Side-chain requirements of a minibinder against a PTS EIIB subunit

The binder covers a face of the PTS transporter subunit EIIB from Bacillales where several strands meet their adjoining loops. The strands present arginines, serines and branched hydrophobic residues, while the loops offer side chains and exposed backbone. All structures here are modeled, so every effect on binding is a prediction rather than a measurement.

Target sequence: MKYEQLAKDILKNVGGKENINSVFHCITRLRFKLKDENIANTKEIEKLDGVISVIKSGGQYQVVIGNHVPDVFSAVLE

Starting 79-residue binder: SNLSPEEREAAIAFHQNEIRDDLNLVKKLIKQGPKKRSATSQILNAIYVHGQMLAGLDKGKFAKAHKKYKKQYEDFMAQ

The binder's first helix sets Phe14, Glu18, Asp21 and Asp22 near target Arg29 and Arg31, with Leu25 and Leu29 resting on the strands. Its second helix lies along target Ile52, Asn67, Thr28 and Ile27. Mutations are always in the binder, and each mutant is compared with its parent, the best design up to that point.

Introducing Glu9→Gln, Asp21→Glu and Tyr48→Arg greatly raises the predicted affinity. Glu21 keeps the salt bridge to target Arg29 and the packing on Ile55, and its longer side chain adds a hydrogen bond to Ser57. Binder Phe14 loses contact with target Cys26. Positions 9 and 48 make no lasting contact before or after, so the added reach at 21 is a plausible, though not isolated, cause. This mutant becomes the parent.

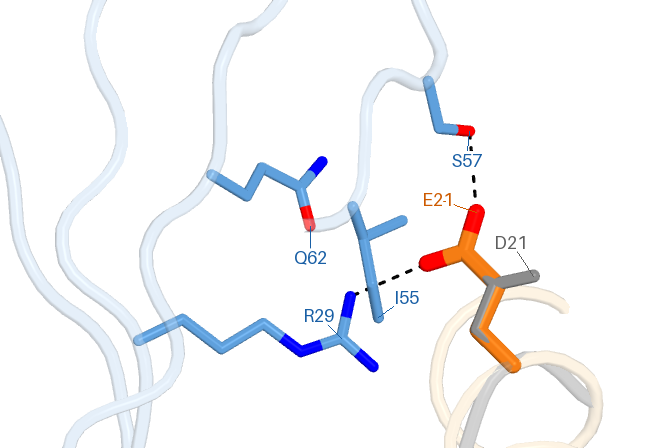
Asp21→Glu beside target Arg29, Ile55, Ser57 and Gln62, with the old side chain gray, the new one orange and target residues blue. Throughout, dashed lines are the polar contacts of just the one model drawn; the text counts only contacts that most of the models share.

The pair Asp22→Glu and Gln42→Met is expected to lower affinity sharply. Glu22 still pairs with target Arg29, and binder Phe14 regains target Cys26. Met42 lies against target Gly66 and Asn67 but cannot donate the hydrogen bond that glutamine makes to the Asn67 backbone, which may be the greater cost.

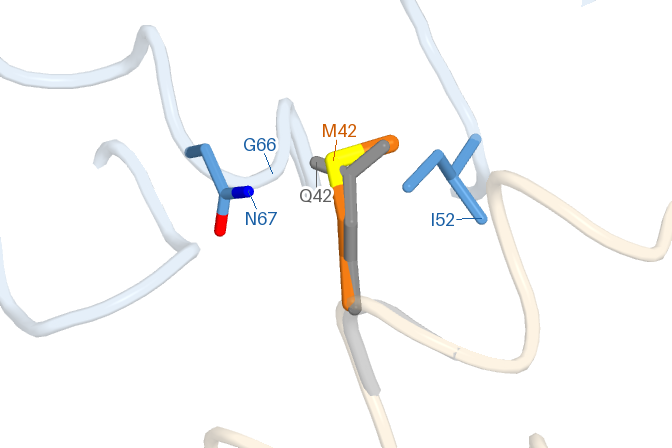
Gln42→Met with target Ile52, Gly66 and Asn67.

Glu18→Trp with Gln42→Thr appears to compromise binding severely, and the model finds no reliable placement for the binder. Tryptophan puts a bulky, uncharged ring where glutamate pairs with target Arg29 and Arg31, and threonine may be too short to reach the target's Asn67 backbone.

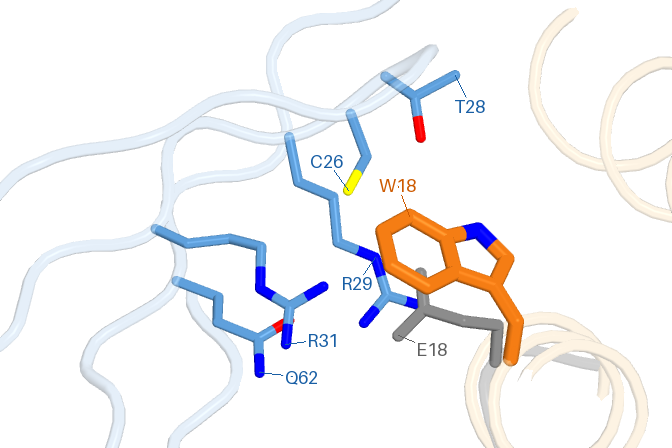
Glu18→Trp with target Cys26, Thr28, Arg29, Arg31 and Gln62.

Combining Asn17→Gln and Asn45→Gly likely enhances binding. Residue 17 only grazes target Ser57 in either form, and residue 45 has no persistent contact, so the contacts do not explain the gain. Both mutations pass into the new parent.

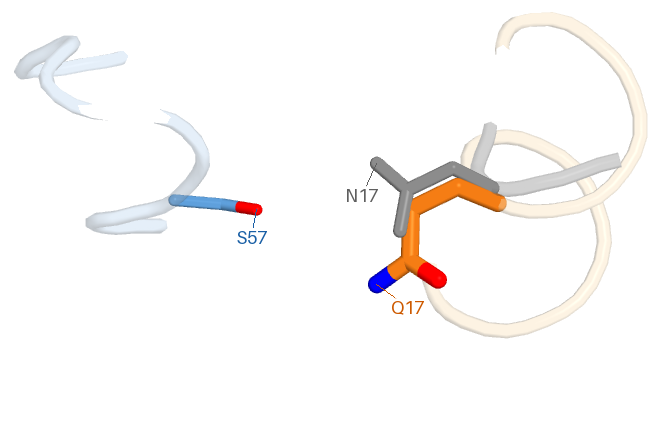
Asn17→Gln near target Ser57.

Under Glu18→Asp and Gln42→Asn, the computed affinity hardly moves. Both side chains shorten but keep their chemistry: Asp18 still pairs with target Arg29 and Arg31, and Asn42 still bonds to the Asn67 backbone. Binder Ile43 loses its contact with target Thr28, and the parent is retained.

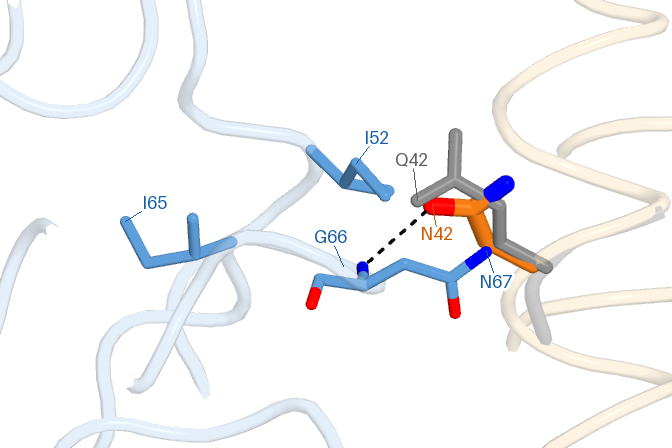
Gln42→Asn with target Ile52, Ile65, Gly66 and Asn67.

Introducing Glu18→Met and Ala39→Val keeps the predicted affinity about level. Met18 trades the salt bridges to target Arg29 and Arg31 for packing on Arg29, while Val39 touches target Ile52 as alanine does. A charge at 18 therefore seems dispensable, unless valine offsets its loss. Neither mutation is kept.

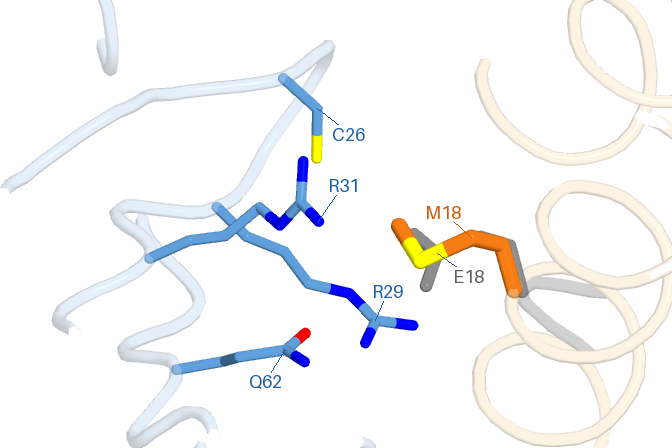
Glu18→Met with target Cys26, Arg29, Arg31 and Gln62.

Phe14→Tyr together with Glu21→Lys is expected to lower affinity drastically, and the arrangement of the complex becomes uncertain. Lysine replaces a partner of target Arg29 with a like charge, so repulsion is a reasonable inference. Tyrosine also adds a hydroxyl to the ring that rests on target Arg31.

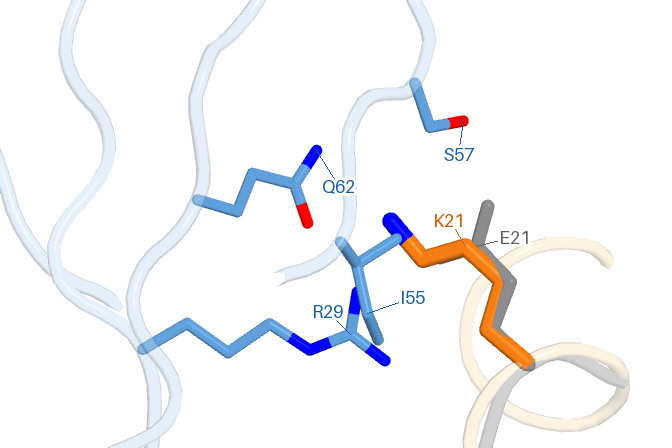
Glu21→Lys, with the mutant laid onto the parent's pose, beside target Arg29, Ile55, Ser57 and Gln62.

The combination of Gln42→Tyr and Gly45→Tyr appears to weaken binding greatly. Tyr45, like the glycine, forms no stable contact. Tyr42 covers target Gly66 and Asn67 without the backbone hydrogen bond, which suggests, as with methionine, that packing alone is a poor substitute on this loop.

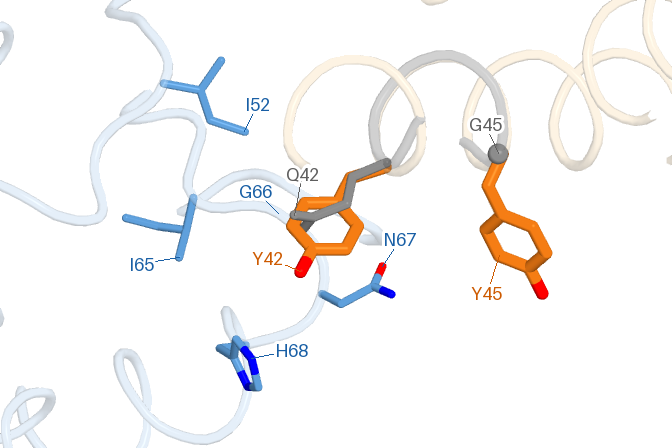
Gln42→Tyr and Gly45→Tyr with target Ile52, Ile65, Gly66, Asn67 and His68.

Together, Glu21→Asp, Ala39→Ile and Ile43→His likely diminish binding by a wide margin, leaving no dependable pose. Aspartate at 21 does not bond to target Ser57 in the starting design, yet that design docks, so the other mutations probably contribute. Ile39 adds bulk against target Ile52, and His43 brings a polar ring to the packing site on Thr28.

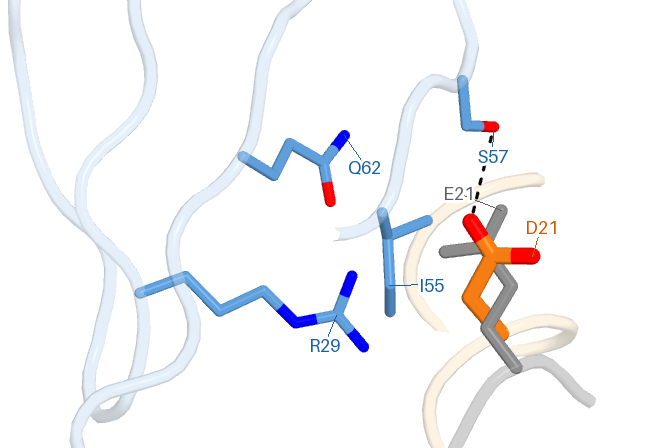
Glu21→Asp with target Arg29, Ile55, Ser57 and Gln62.

Under Phe14→Tyr and Ile43→Met, the modeled affinity falls steeply. Tyr14 merely brushes target Cys26 and Arg31, whereas phenylalanine lies against Arg31. Met43 contacts target Val64 in place of Thr28. Either change in packing could account for the decline.

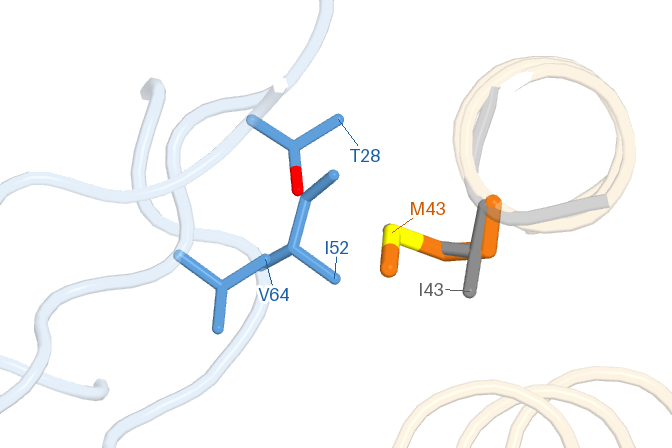
Ile43→Met with target Thr28, Ile52 and Val64.

Introducing Phe14→Tyr, Asp22→Glu and Leu25→Arg lowers the predicted affinity markedly, and the binder cannot be placed with confidence. In the parent, Leu25 sits on target Ile52, Ser53 and Val64. Arginine would bring charge onto this largely hydrophobic patch, although the other two mutations also occur in poorly performing mutants.

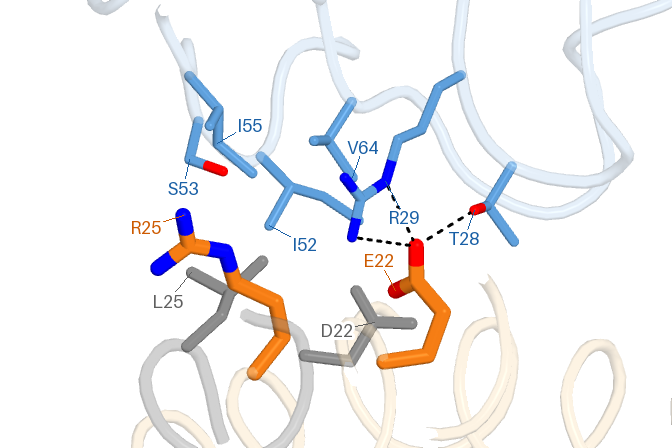
Leu25→Arg and Asp22→Glu with target Thr28, Arg29, Ile52, Ser53, Ile55 and Val64.

Phe14→Glu paired with His50→Tyr is expected to lower affinity. Tyr50 keeps the packing on target Ile27 and adds a hydrogen bond to its backbone. However, Glu14 gives up the ring's contact with target Arg31 without finding a partner, and binder Glu21 loses its bond to target Ser57. These losses seem to outweigh the new bond.

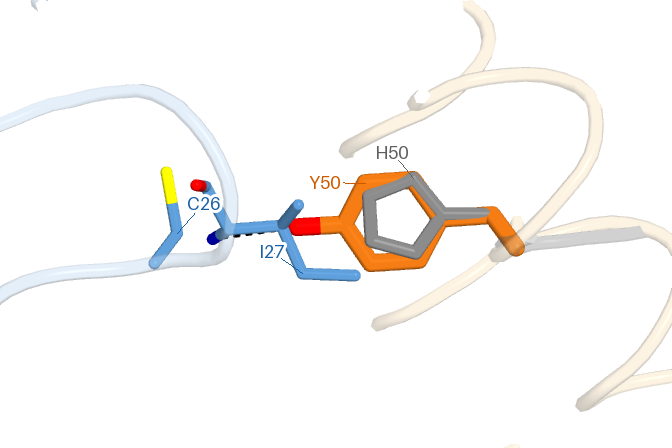
His50→Tyr, with the parent laid onto the mutant's pose, beside target Cys26 and Ile27.

Phe14→Glu paired with Glu18→Gln appears to boost binding. Glu14 now forms a salt bridge with target Arg31, while Gln18 relinquishes its salt bridges and hydrogen-bonds to target Arg29 through its own backbone. Positions 14 and 18 lie one helical turn apart, so neutralizing 18 may relieve repulsion and free Arg31 for Glu14. This mutant becomes the parent.

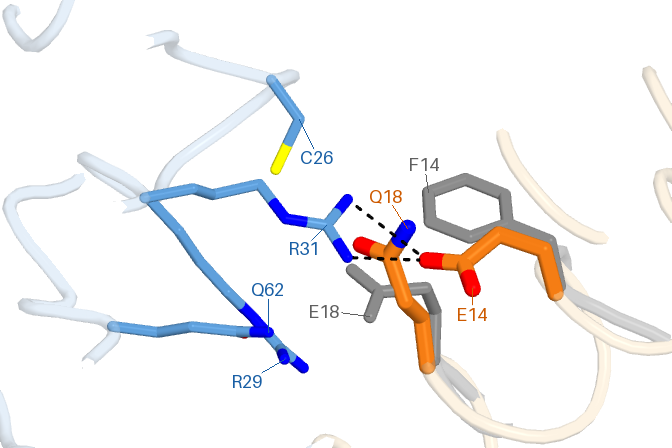
Glu18→Gln and Phe14→Glu with target Cys26, Arg29, Arg31 and Gln62.

Leu29→Ala with Gln42→Glu likely diminishes binding substantially, and no convincing complex emerges. Alanine removes most of the side chain that covers target Ile52. Glutamate has the shape of glutamine but lacks its amide hydrogens, so it would be unable to donate a bond to the target's Asn67 backbone.

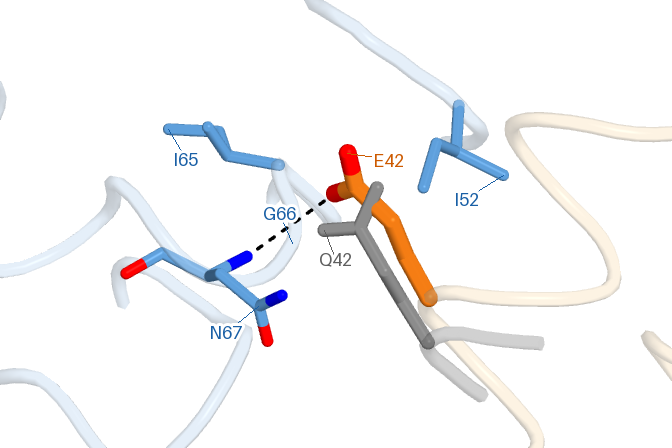
Gln42→Glu with target Ile52, Ile65, Gly66 and Asn67.

Under Gln18→Glu, Asp22→Ala and Gln42→Leu, the computed affinity drops far below the parent's, and the pose is unresolved. Ala22 cannot pair with target Arg29, Leu42 cannot hydrogen-bond through its side chain to target Asn67, and Glu18 restores an acid beside binder Glu14. Their separate costs are unknown.

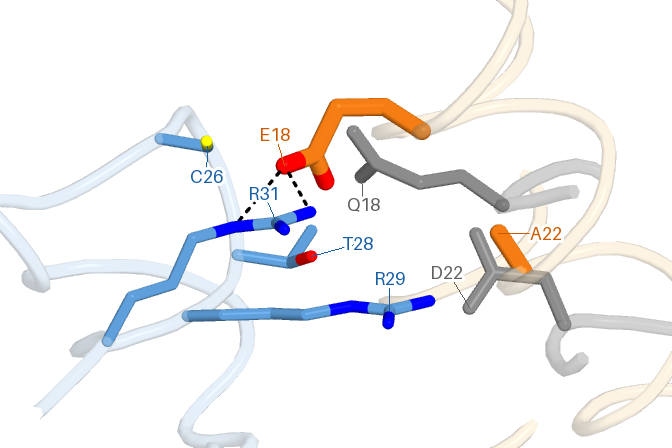
Gln18→Glu and Asp22→Ala with target Cys26, Thr28, Arg29 and Arg31.

Introducing Asp22→Trp, Ile43→His and Ala46→Tyr greatly lowers the predicted affinity, again without a trustworthy pose. Tryptophan removes an acid from target Arg29, and histidine replaces the aliphatic contact with Thr28. Binder Ala46 lightly touches target Ile27 and Thr28, where a tyrosine may not fit.

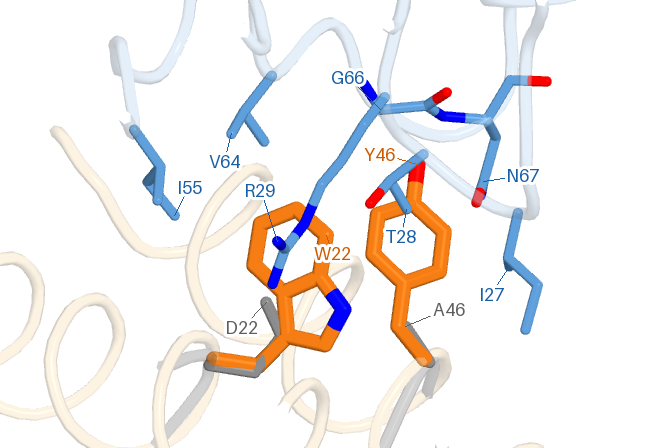
Ala46→Tyr and Asp22→Trp, with the mutant laid onto the parent's pose, beside target Ile27, Thr28, Arg29, Ile55, Val64, Gly66 and Asn67.

The set Gln18→Leu, Ile43→Val and Ala46→Tyr is expected to lower affinity heavily, and its docking is likewise uncertain. Leucine could in principle keep the backbone bond to target Arg29, and valine only shortens the side chain facing Thr28. Crowding by Tyr46 is thus a plausible cause, though it is never tested alone.

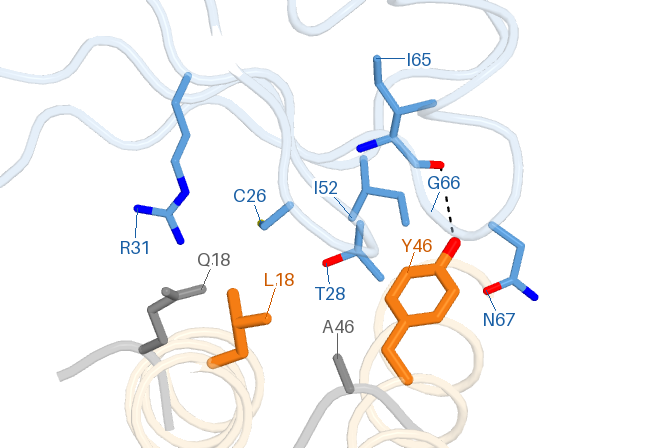
Ala46→Tyr and Gln18→Leu with target Cys26, Thr28, Arg31, Ile52, Ile65, Gly66 and Asn67.

The best design overall carries Glu9→Gln, Phe14→Glu, Asn17→Gln, Glu18→Gln, Asp21→Glu, Asn45→Gly and Tyr48→Arg. It is predicted to bind far better than the starting binder, with a confidently modeled interface.

Final sequence: SNLSPEERQAAIAEHQQQIREDLNLVKKLIKQGPKKRSATSQILGAIRVHGQMLAGLDKGKFAKAHKKYKKQYEDFMAQ

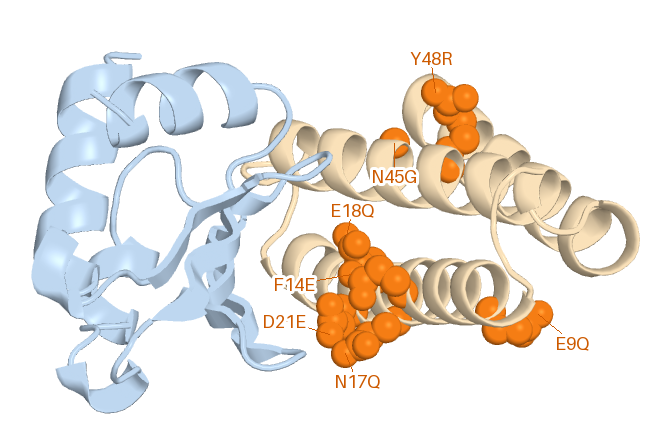
The final complex, with the target pale blue, the binder pale orange and side chains that differ from the start as orange spheres.

The predictions favor a binder that meets the target's arginines with well-placed acids: Glu21 and Asp22 for Arg29, with Glu21 also reaching Ser57, and Glu14 for Arg31 alongside a neutral Gln18. They favor aliphatic packing from binder Leu25 on target Ser53 and Val64, from Leu29 and a small residue at 39 on Ile52, and from Ile43 on Thr28. Binder Val49 and His50 cover target Ile27, and position 42 does best with an amide, glutamine or asparagine, that bonds to the target's Asn67 backbone.

Because mutations are only tested in combination, the cautions are inferences. The predictions argue against positive charge at binder positions 21 and 25, tyrosine at 14 or 46, trimming Leu29, replacing Asp22 or Ile43, and giving up the amide at 42.